Side-chain changes in a minibinder against SufU

The target is SufU, a sulfur transfer protein of Fe-S cluster assembly, from Pseudostreptobacillus hongkongensis. The site joins its N-terminal helix to a helical stretch much later in the chain.

Target sequence: MNLEKLYQQTILEYNRSDLKKEIDDPTDVERGHNPSCGDDLSLVLKIDGNKIVDASFLGNGCAISTASSAILVELIKDKDVDFAKKLVTAFFKMMKSESLTEDERNILGNSEILEITKDMPARIKCSTLSWHSLKVILEKY

Starting binder, 74 residues: HLSLAERIRIFNERAKPLRKEFPDAFAGFDANKPGTYSGFLERVGALKLKDSVRILRLIVRTLYSPEFLEFLKQ

The binder's second helix lies against the target's N-terminus, while its third runs across target T10 to Y14 and G109 to I116. All structures here are computed, not measured, and every binding outcome is a prediction drawn from the modeled interface. Each candidate changes the parent, meaning the best binder so far.

We begin with L56->E, in the third helix, where leucine rests on target T10 and I113. Provided this change is present, the binder's predicted hold loosens sharply. No reliable pose emerges, probably because a carboxylate is costly to bury on this largely nonpolar patch.

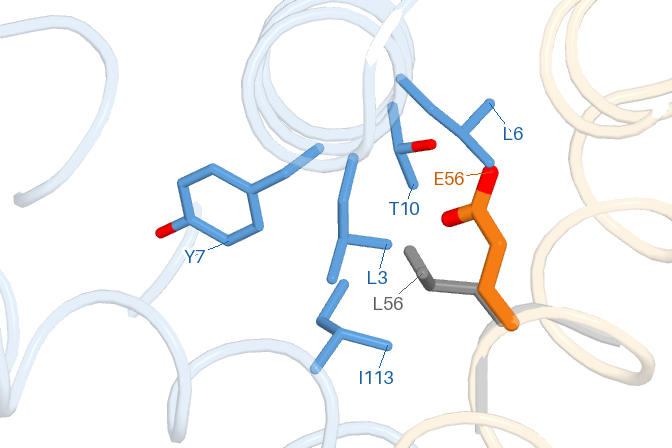
L56->E overlaid on the parent's pose near L6, T10 and I113, with the old side chain gray, the new one orange and target residues blue. Each close-up shows one of several predicted models, with close polar atoms joined by dashes; only those that persist from model to model count as bonds in the text.

One turn earlier, V53->H replaces a valine touching target Y14 and N110. If it is applied, predicted binding goes far down. Again the binder cannot be placed with confidence; the larger, polar ring may not fit between the two target segments.

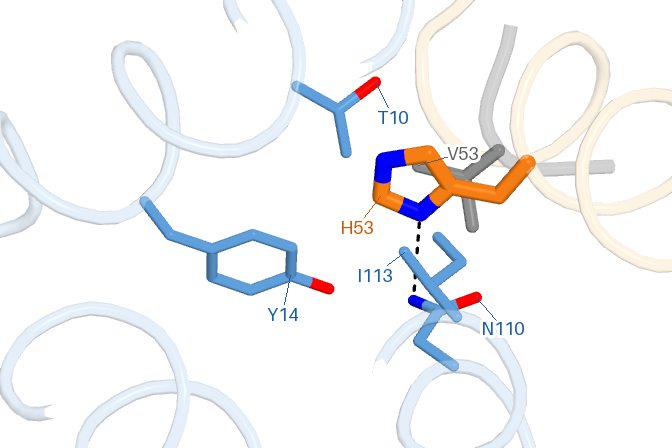
V53->H with target T10, Y14, N110 and I113.

L41->Q alters a second-helix leucine lying against target M1, N2, L3 and L6. Under this change, modeled affinity moves downward. Glutamine touches target K5 and L6 and hydrogen-bonds to Q9, but leaves the first three residues, and binder S38 and G45 lose their hydrogen bonds. One polar contact seems poor payment for that nonpolar cover.

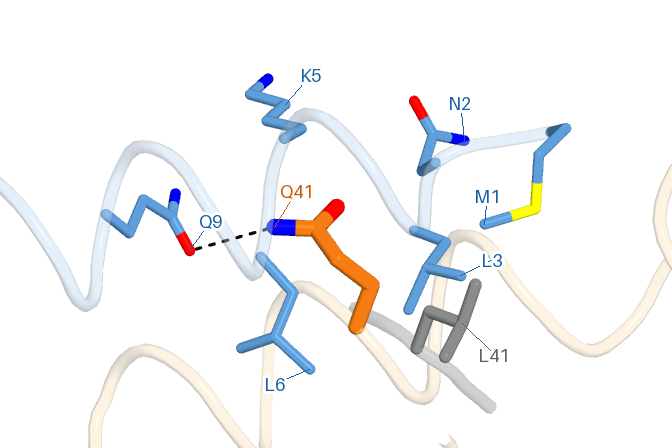
L41->Q with target M1, L3, K5, L6 and Q9.

I59->R + V60->L changes two third-helix residues: I59 grazes target L3, and V60 sits on E115 and I116. Relative to the parent, the pair weakens the predicted association. Arginine finds no lasting partner, and leucine only brushes target Y7, E112 and E115. Lost packing may be responsible, though neither change is tested alone.

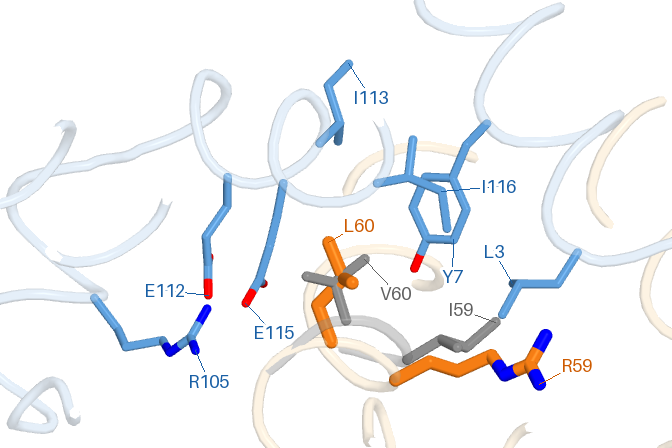
I59->R + V60->L with target L3, Y7, E112, E115 and I116.

R57->Y replaces a third-helix arginine that lies on target G109 and N110, hydrogen-bonds to the G109 backbone and to N110, and forms a salt bridge with E112. The modeled complex suggests looser binding. Tyrosine hydrogen-bonds to target R105, E112 and E115, but these apparently cannot replace the arginine's network, and binder R61 loses its links to target E102 and N106.

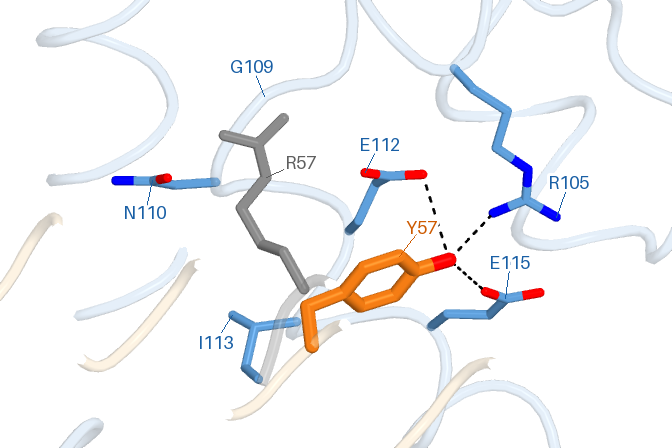
R57->Y with target R105, G109, N110, E112 and E115.

R57->N puts a short amide in place of the same arginine. Provided it is present, predicted binding stays about level, and the parent is kept. Asparagine lies against target E112 and I113 and hydrogen-bonds to the I113 backbone. The salt bridge therefore looks dispensable here, perhaps because one backbone bond substitutes for another.

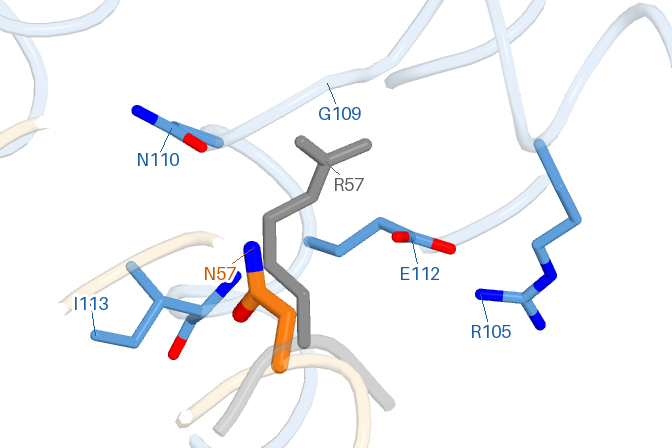
R57->N with target G109, N110, E112 and I113.

L56->I swaps the leucine on target T10 and I113 for its isomer. If it is applied, predicted binding goes down. Isoleucine keeps both contacts and adds target L6, but binder V60 comes off target I116. Branching near the backbone may disturb how the helix seats.

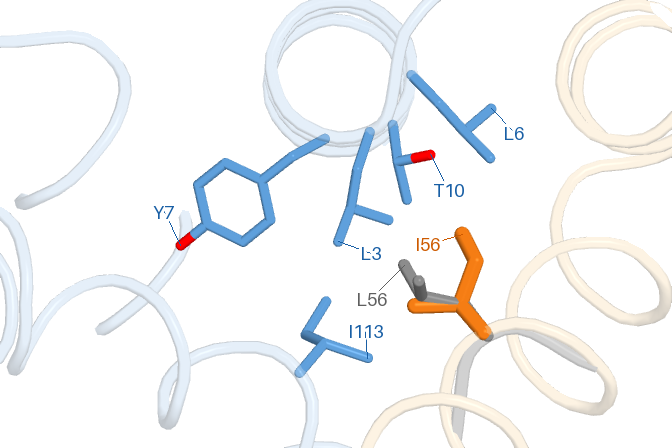
L56->I with target L6, T10 and I113.

L41->F returns to the leucine covering target M1, N2, L3 and L6. Under this change, modeled affinity moves upward, and the candidate becomes the parent. Phenylalanine touches the same residues, so the gain presumably comes from a broader nonpolar face covering them more fully.

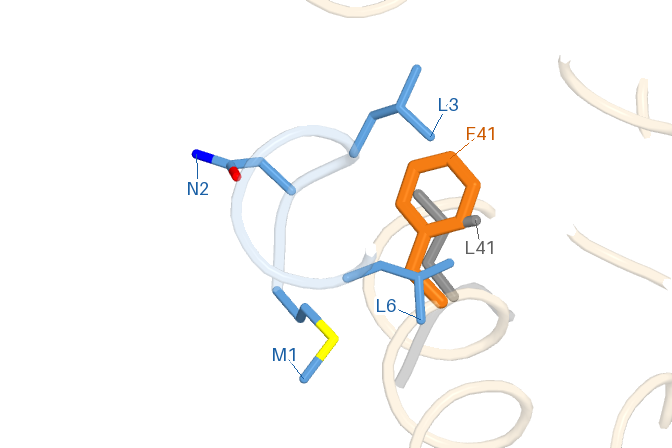
L41->F with target M1, N2, L3 and L6.

L47->I lies in the loop between the second and third helices, with no persistent target contact. Relative to the parent, it weakens the predicted association. Isoleucine makes no lasting contact either, and binder L49 even gains target T10, so the contacts do not explain the loss.

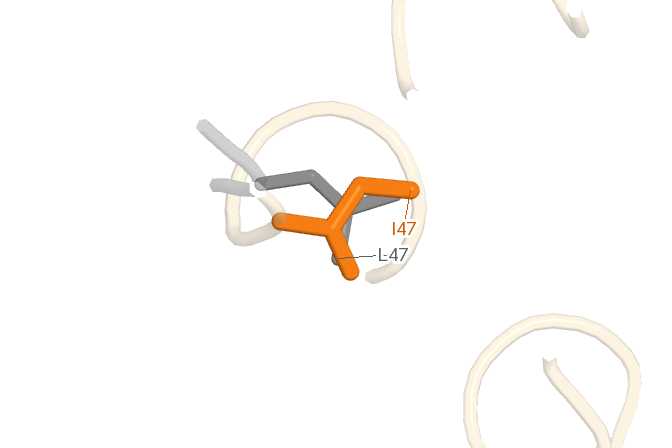
L47->I, with no target residue near enough to draw.

L49->M changes a leucine at the start of the third helix that lies on target E13 and Y14. The modeled complex suggests that the hold loosens. Methionine keeps both partners; its flexibility may simply make it more costly to fix in place.

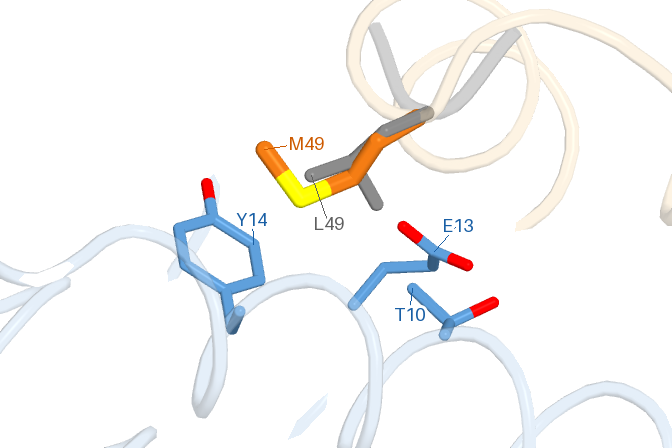
L49->M with target T10, E13 and Y14.

R14->N + R57->H replaces two arginines, one in the first helix paired with target E102, the other engaging G109, N110 and E112. Provided both are present, predicted binding slackens. Asparagine has no steady partner, histidine holds only target E112, and binder R61 loses its bonds to target N106 and E112. The thinner polar network is a plausible cause, but I cannot apportion it between the changes.

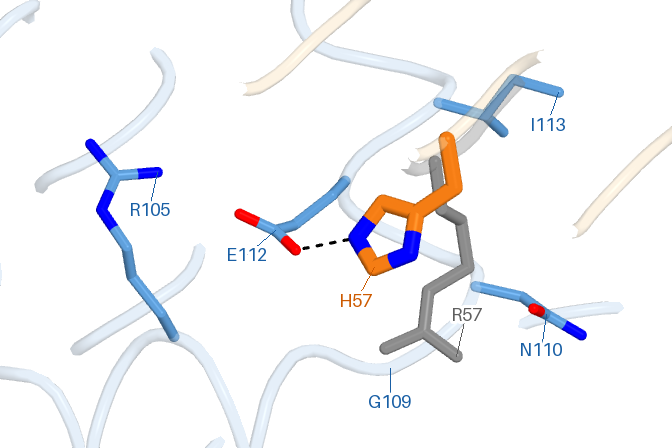
R57->H with target R105, G109, N110 and E112.

K48->P + I55->V alters a loop residue and a third-helix residue, neither in steady contact with the target. If both are applied, predicted binding goes up, and both pass into the parent. The new side chains also stay clear, but binder L56 gains target L6 and R61 packs against E112, while V60 leaves E115. Proline might stiffen the loop, or valine might let the helix settle differently; the two effects are not separated.

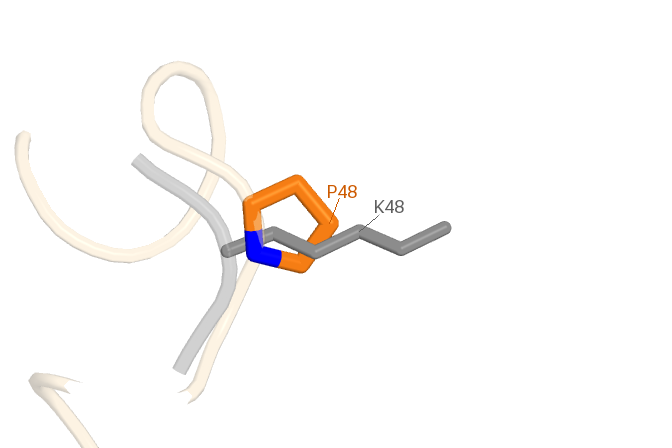
K48->P, with no target residue within drawing range.

L49->F revisits the leucine on target E13 and Y14. Under this change, modeled affinity rises, giving a new parent. The ring keeps both contacts and extends to target T10. Unlike methionine it offers a broad, rigid surface, which seems to outweigh binder V53 leaving target Y14 and both R14 and R61 losing their salt bridges to target E102.

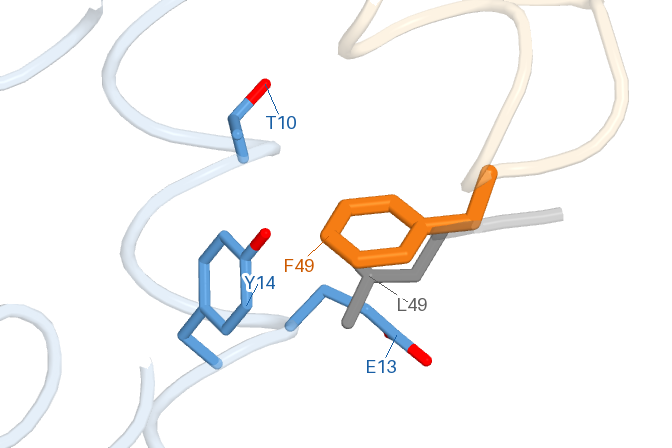
L49->F with target T10, E13 and Y14.

R57->Y is now tried on this parent, whose arginine spans target G109, N110, E112 and I113, retaining the G109 backbone bond and E112 salt bridge. Relative to the parent, it greatly weakens the predicted association. Tyrosine engages only target E112. As before, it lacks the bond to the target backbone that arginine and asparagine each make, which may be the important difference.

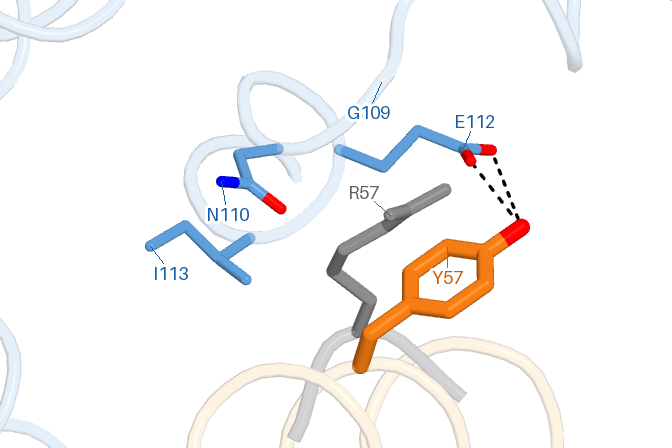
R57->Y with target G109, N110, E112 and I113.

R61->Y replaces a third-helix arginine that touches target M94 and forms salt bridges with E112 and E115, although it sits near the positive R105. The modeled complex suggests weaker binding. Tyrosine rests on target R105 alone, and binder R14 regains target E102. Relieving the repulsion apparently does not repay the loss of both acidic partners.

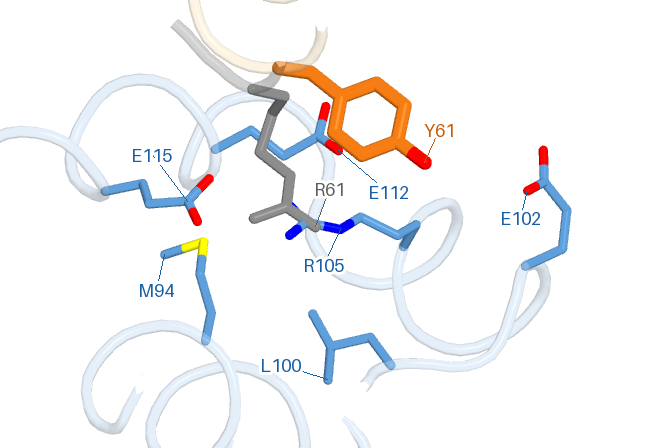
R61->Y with target M94, R105, E112 and E115.

R57->T + I59->F changes the arginine spanning target G109 to I113 and the isoleucine skimming target L3. Provided both are present, the predicted hold loosens greatly. Phenylalanine settles onto target L3, but threonine merely touches E112, and binder L56 leaves target L6. I suspect the lost bonds at position 57, though the pairing leaves that unproven.

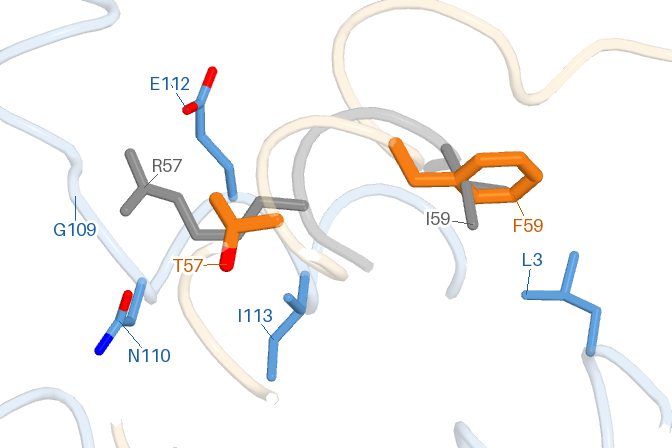
R57->T + I59->F with target L3, G109, N110, E112 and I113.

R57->E reverses the charge of the arginine bonded to target G109 and E112. If it is applied, predicted binding falls steeply. Glutamate lies against target E112 and makes no backbone bond, so repulsion probably compounds the loss of that anchor.

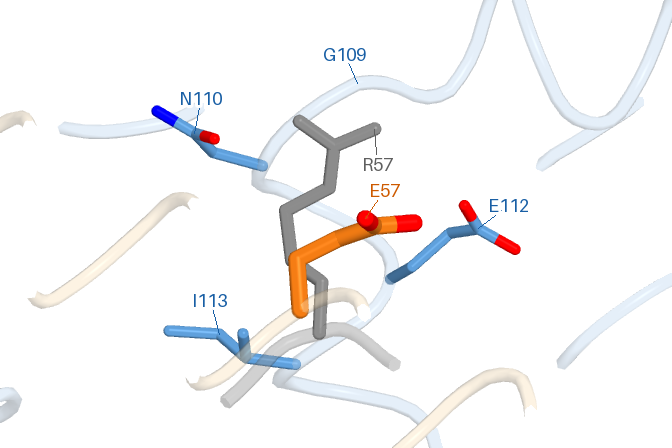
R57->E with target G109, N110, E112 and I113.

Y64->R alters a tyrosine just past the third helix that covers target L3 and I116. Under this change, modeled affinity drops a long way. Arginine keeps target I116 and forms a salt bridge with D119, but abandons L3. An exposed ion pair seems a poor substitute for a ring spanning two nonpolar side chains.

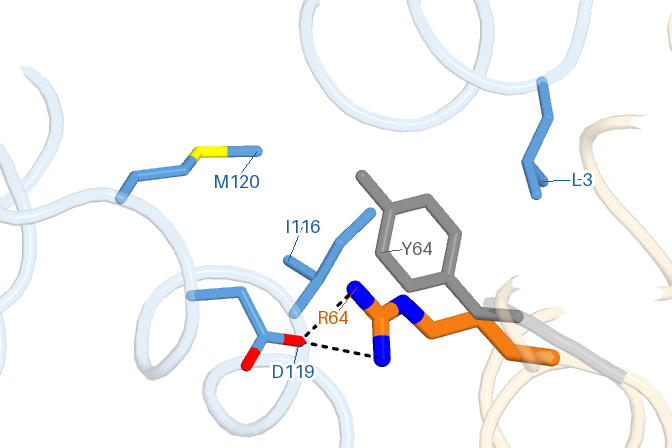
Y64->R with target L3, I116, D119 and M120.

The best design overall carries L41->F + K48->P + L49->F + I55->V. It is predicted to bind far better than the start, with a confidently modeled interface.

Final sequence: HLSLAERIRIFNERAKPLRKEFPDAFAGFDANKPGTYSGFFERVGALPFKDSVRVLRLIVRTLYSPEFLEFLKQ

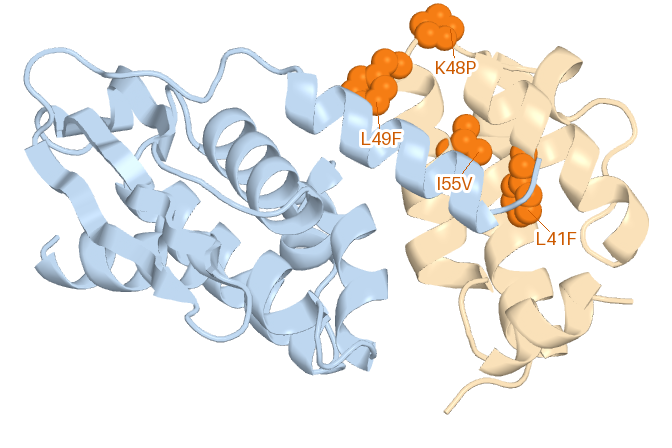
The final complex, target pale blue and binder pale orange, with side chains that differ from the start as orange spheres.

The predictions favor a nonpolar strip with aromatic edges. On the binder, that means phenylalanine at 41 over the target's N-terminus, phenylalanine at 49 over target T10, E13 and Y14, and tyrosine at 64 across target L3 and I116. Between them, they favor valine at 53, leucine specifically at 56 against target L6, Y7, T10 and I113, and, on less direct evidence, valine at 60. Proline at 48 and valine at 55 are supported only as a pair.

Beside this strip, the models favor arginine at binder 61 for target E112 and E115, and a side chain at 57 that can bond to the target backbone: arginine, or asparagine, which was level on the starting design. They argue against polar or charged replacements in the strip, tyrosine at 57 or 61, and an acid facing target E112. Even conservative swaps at binder 47, 49 and 56 cost predicted affinity, so similar chemistry alone does not ensure a fit.